# Editing a minibinder against a YprB ribonuclease H-like protein

The starting design is a helical minibinder of 63 residues, set against a YprB ribonuclease H-like domain-containing protein from the Patescibacteria group. Every structure and effect on binding here is a computational prediction, with nothing measured.

Target: MAGKEVVLDIETANTFQEVGAYDHSKLVISVIGCYFYETDEYKAYETHELADLWPRLERCDRIIGYNTKGFDLPVMNNYYPGNFLTFSNLDIMEEIERSLGHRLKLDDVASACLGYGKTGHGLQAVEWWKQGKKDEVKKYCLDDVRVTKELYEYGLKYQALAYADRLGGRKGIPVDFVHKAAEKATINLTMPF

Starting design: MEELVKELLQFLEDRGYDYSESEVRAFFGQDGVAEKTFEKFGDEDEAKEMLFYFAIEFIENMN

The binder's fourth helix spans two target patches. Its M50, Y53, F54 and E57 lie along the target's T15 to Y22 stretch, while F58, N61 and M62 meet the target's H121 to L123 loop. Elsewhere, binder G16 and Y17 hydrogen-bond to target R103, and binder D18 and E23 form salt bridges with target R166 and K105. Each candidate is compared with the reference, the best design so far.

1. Would N61→H/M62→S tighten or loosen the grip on the target? Neither, the prediction suggests. In the reference, these fourth-helix residues hydrogen-bond to target G122 and H121 through their backbones. Other side chains could keep such bonds, but the candidate's placement is too uncertain to tell. The starting design remains the reference.

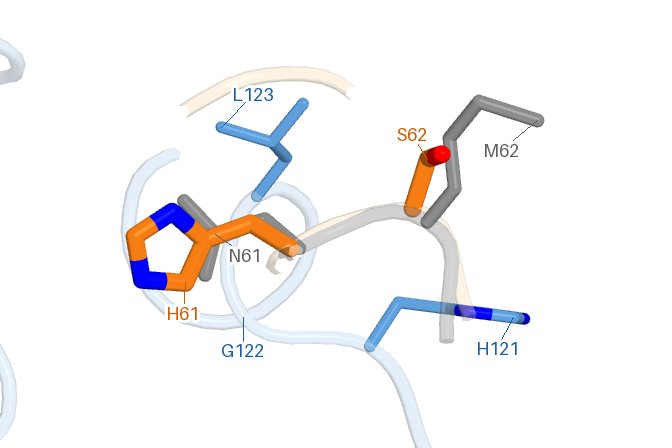
N61→H/M62→S beside target H121, G122 and L123, with old side chains in gray, new ones in orange and target residues in blue. These views use one predicted model apiece and draw its polar contacts as dashes; the text goes by what most predictions agree on, which may be fewer bonds.

2. What does Y19→T/Y53→F do to binding? It is predicted to weaken it, so both edits are dropped. Binder Y19, in a loop, rests against target K105, and Y53 against target Y22. Threonine offers less surface to a lysine's hydrocarbon stem, and phenylalanine lacks tyrosine's hydroxyl. Either loss could matter, and no reliable pose emerges to separate them.

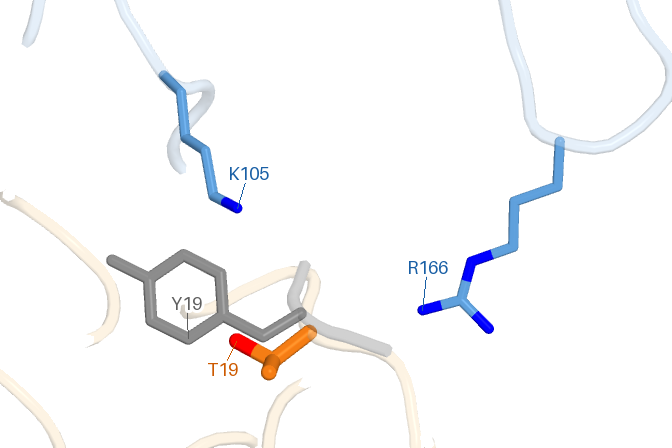
Y19→T with target K105 and R166.

3. Does Y19→F/F41→V gain affinity? No, predicted affinity is about unchanged, and the reference stays. Phenylalanine keeps a ring that could lie against target K105, while binder F41 only grazes target G20 to begin with. That may explain the tolerance, although the candidate's position on the target is unresolved.

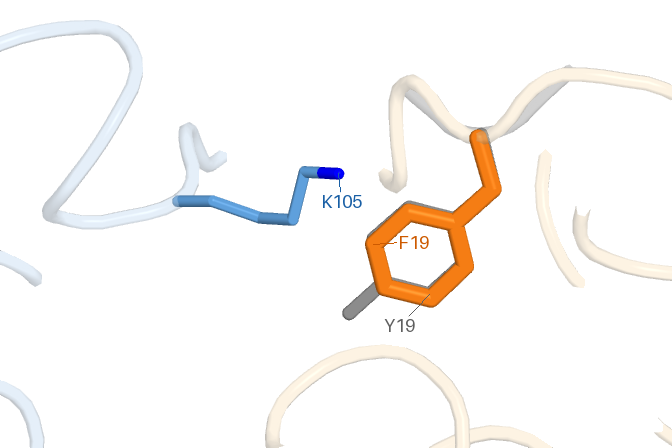
Y19→F with target K105.

4. Would N61→K/M62→T/N63→Y tighten or loosen the grip? Tighten it, in the model. At the binder's C-terminal end, K61 keeps the asparagine's contacts with target G122 and L123 and also reaches target T15. T62 preserves the backbone bond to target H121, and Y63 lies against target K105 where N63 touched D107. The longer chain and added ring plausibly bury more surface, though no edit can take sole credit. All three enter the new reference.

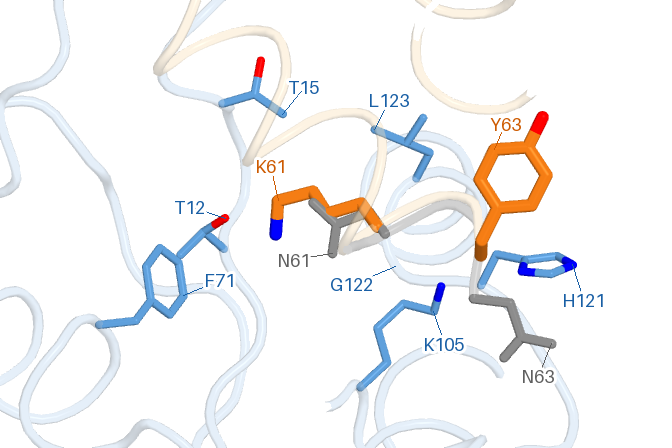
N61→K and N63→Y among target T15, K105, G122, L123 and their neighbours.

5. How does binding respond to Y19→F/F54→V/T62→F? It is predicted to become much weaker, and the candidate is discarded. Binder F54 covers target F16, Q17, G20 and A21, a patch that a small valine would struggle to span. Phenylalanine at 62 might also crowd the target's H121 loop. Y19→F was tolerated earlier, making those two likelier causes, but there is no dependable pose to check.

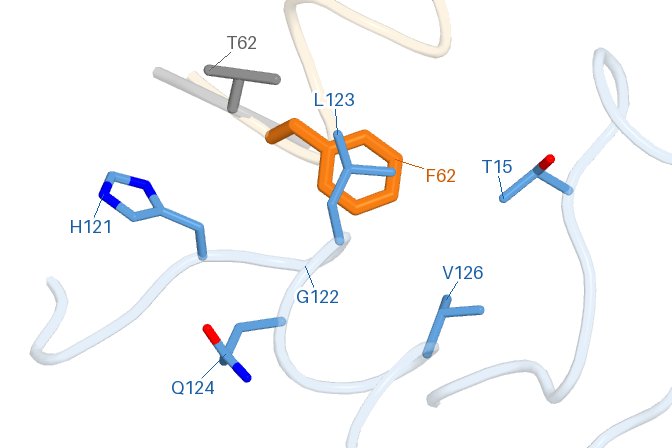
T62→F overlaid on the reference pose, near target H121, G122 and L123.

6. Is K40→Y/F41→L an affinity-raising change? No, computed affinity falls, and neither edit is kept. In the starting design, K40 on the third helix hydrogen-bonds to the backbone of target V19 and G20. A rigid tyrosine may be unable to imitate that flexible, charged donor. F41 makes little contact, but with the candidate's placement uncertain, its edit cannot be cleared.

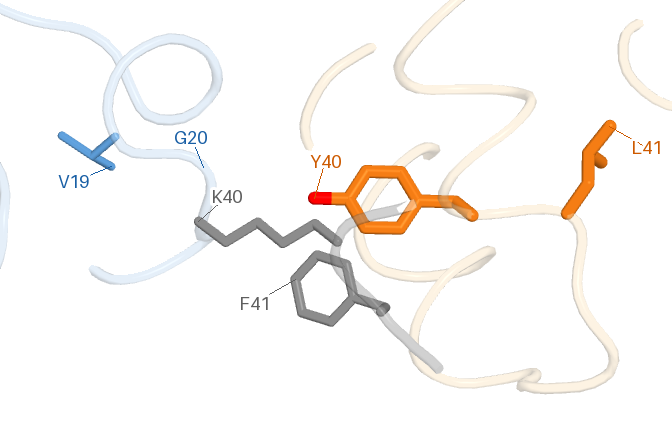
K40→Y/F41→L overlaid on the reference pose, with target V19 and G20.

7. Would E23→D/F54→Y firm up or relax the hold? Firm it up, by prediction. The shorter D23, on the second helix, keeps the salt bridge to target K105 and now nestles against that residue too. Y54 holds target F16 and Q17 but gives up G20 and A21.

Meanwhile, binder D18 gains a backbone bond to target R103, D18 and Y19 both reach target L104, and binder Q30 loses its bond to target Q17. A closer fit along the target's R103 to K105 loop may outweigh the losses. Both edits join the reference.

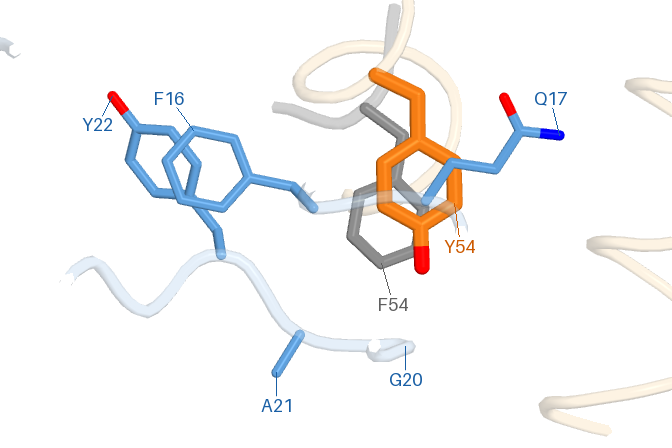
F54→Y with target F16, Q17, G20, A21 and Y22.

8. What consequence does G29→A/Y53→H have for binding? Essentially none is predicted, so the reference stands. Position 29 on the second helix has no lasting target contact as either residue. H53 leans on target Y22 as the tyrosine did, suggesting that a smaller ring can serve here.

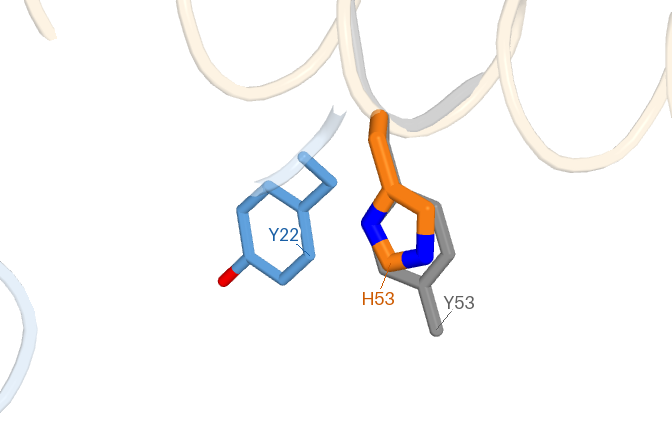
Y53→H with target Y22.

9. Does V33→A/F41→M/Y54→K improve affinity? No, predicted affinity drops sharply, and the edits are set aside. Binder V33 and F41 only brush the target, whereas Y54 sits against target F16 and Q17. Lysine replaces that broad ring with a flexible, charged chain. This is a plausible cause, though the pose is unresolved and the other edits could disturb the binder's own fold.

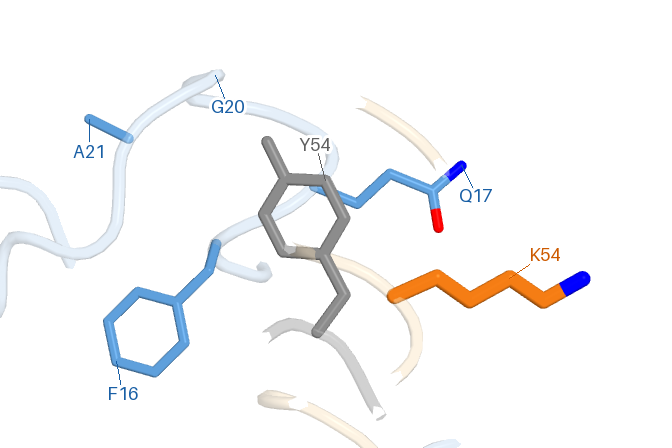
Y54→K with target F16, Q17, G20 and A21.

10. Would K61→E/Y63→Q tighten or loosen the grip? Loosen it, according to the model. In the current reference, K61 touches target F71, G122 and L123. E61 leaves these for target K118 and H121, forming a salt bridge with K118. Y63's contacts with target K105 and D107 vanish as Q63 moves over to target T12, T15 and the region around L123.

Binder E60 gains a salt bridge to target R103, but binder D23 ends up near the like-charged target D108. The new charge pairs apparently do not repay the rearrangement, so K61 and Y63 stay.

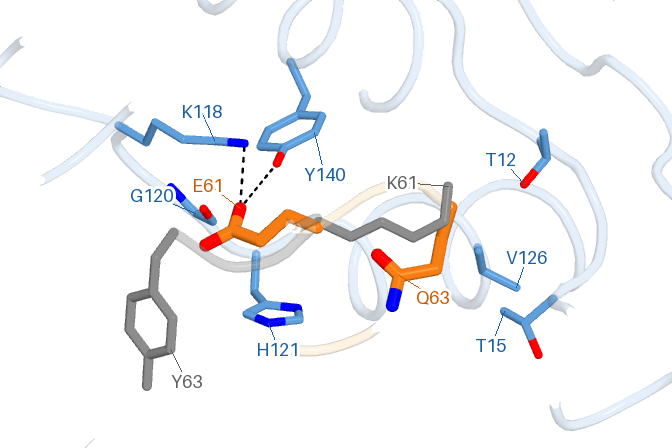
K61→E/Y63→Q among target T12, T15, K118, H121 and their neighbours.

11. What happens to binding with Q30→L/I59→E/K61→I? It is expected to weaken greatly, and nothing carries forward. Binder Q30 only skims target L123, but I59 gives target K105 a nonpolar neighbour. Glutamate could pair with that lysine, yet would sacrifice greasy surface, and branched I61 lacks K61's reach. The model cannot place this candidate reliably, so these explanations are tentative.

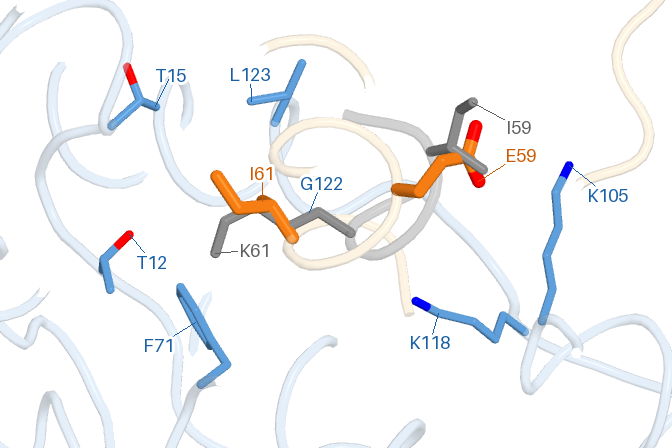
K61→I and I59→E near target F71, K105, K118, G122 and L123.

12. Is L12→F/G16→S a gain for affinity? No, computed affinity hardly moves. Position 12 on the first helix makes no regular target contact either way. In the following loop, S16 keeps glycine's backbone bond to target R103 and adds a touch on target H102. Binder E60 also pairs with R103, but these additions bring no clear benefit, and the reference is retained.

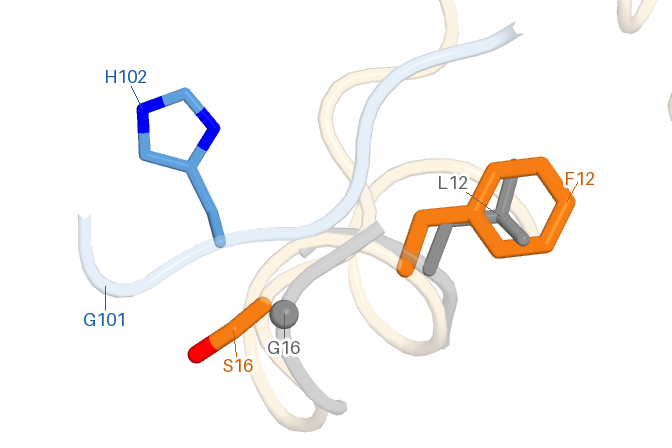
G16→S and L12→F with target G101 and H102.

13. Would F11→K/G16→S strengthen or slacken the grip? Strengthen it greatly, the model predicts. S16 again touches target H102 and bonds to R103. Position 11 has no persistent target contact before or after, and binder K61 loses its contact with target F71.

The contacts do not explain so large a gain. Since G16→S made little difference alongside L12→F, K11 or its pairing with S16 may be responsible, perhaps through charge or the seating of the first helix. This candidate becomes the reference.

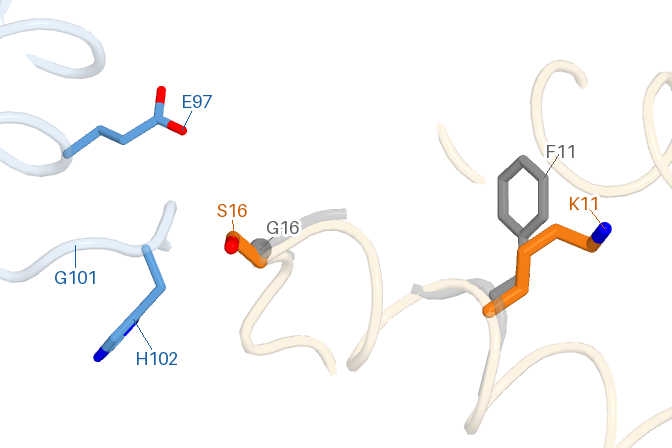
G16→S and F11→K with target E97, G101 and H102.

14. How does Q30→H/M50→N/I59→R affect binding? Predicted binding becomes far weaker, so the reference holds. Binder Q30 is at the interface's edge, while M50 lies against target A21 and Y22, and I59 against target K105. Asparagine is shorter and more polar than methionine, and arginine would put a positive charge beside that lysine. Either could hurt, but no trustworthy pose is available to confirm it.

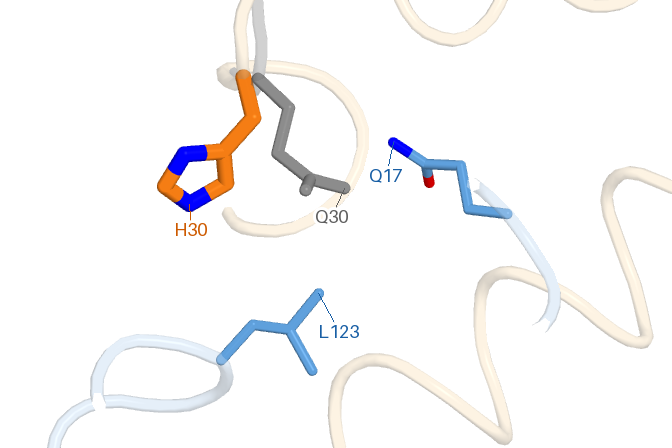
Q30→H overlaid on the reference pose, with target Q17 and L123.

15. Does R15→K/Q30→F raise affinity? No, it is predicted to lower it steeply, and both edits are dropped. Binder position 15 makes no sustained target contact as either residue. F30 settles against target L123, where Q30 only brushed L123 and Q17. That looks like a suitable hydrophobic pairing, so the contacts leave this loss unexplained.

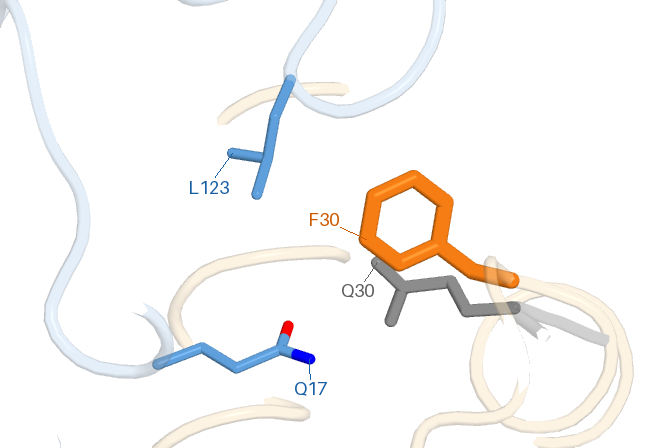
Q30→F with target Q17 and L123.

16. Would L12→F/Y53→H tighten or loosen the grip? Probably neither, going by the model. Binder F12 again finds no stable target partner, and H53 preserves the contact with target Y22. Both edits have appeared in neutral candidates before, which supports some freedom at these positions. The reference is unchanged.

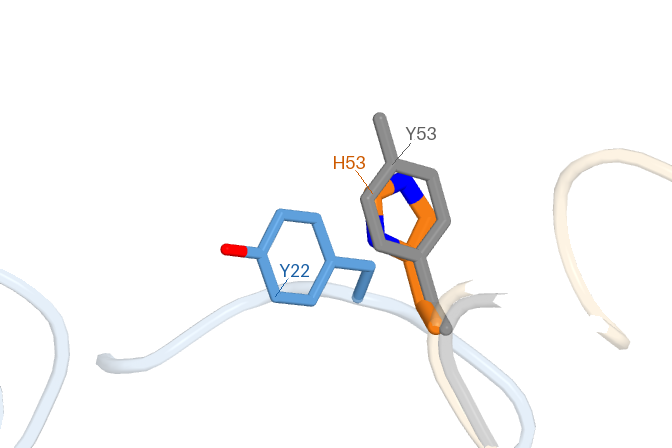
Y53→H beside target Y22.

17. What do the added hydroxyls of F27→Y/F58→Y mean for binding? It is predicted to weaken. Y27, on the second helix, turns a glancing contact with target Q17 into a hydrogen bond, and binder K61 regains target F71. However, Y58 only grazes target G122 and L123, whereas F58 sat firmly against L123. A polar tip may suit that leucine poorly, though the edits are not tested apart. Neither is kept.

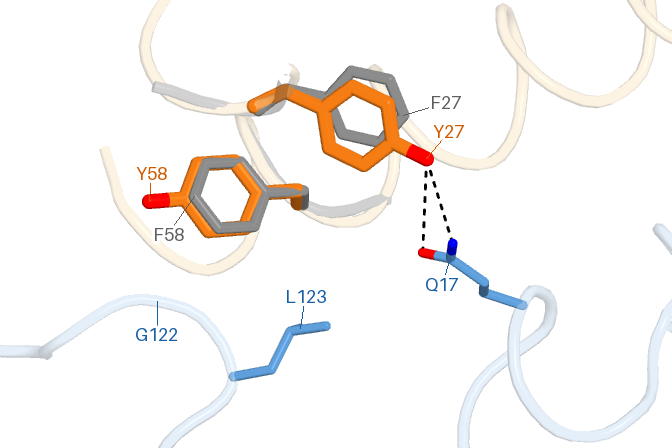
F58→Y and F27→Y with target Q17, G122 and L123.

The best design overall is candidate 13, carrying F11→K/G16→S/E23→D/F54→Y/N61→K/M62→T/N63→Y. It has a confidently modelled interface and is predicted to bind far better than the start.

Final design: MEELVKELLQKLEDRSYDYSESDVRAFFGQDGVAEKTFEKFGDEDEAKEMLFYYAIEFIEKTY

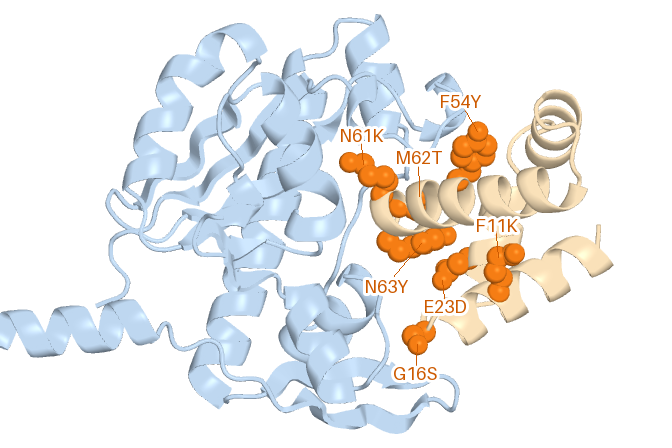
The final complex, with the target in pale blue, the binder in pale orange and side chains that differ from the start as orange spheres.

So what does this target want? Along its H102 to K105 loop, the predictions favor backbone bonds from binder S16 and D18, a short acid at 23, and nonpolar or aromatic surface from Y19, I59 and Y63. Binder D18 also supplies a negative charge for target R166. At the target's T15 to Y22 stretch, they favor an aromatic residue at 54, a ring at 53, methionine at 50 and lysine at 40, with E57 bonding to the target backbone. Around target G122 and L123, they favor F58, a long lysine at 61 and a compact threonine at 62. K11 belongs to the preferred design too, for reasons the contacts do not reveal.

The predictions lean against small or charged replacements at 54, charge at 59, an added hydroxyl at 58, and swapping out K40, Q30 or the K61/Y63 pair. Each warning comes from edits made in combination, so the individual causes remain inferences. A new salt bridge or hydrogen bond is also no guarantee of better predicted binding when existing close contacts are lost along the way.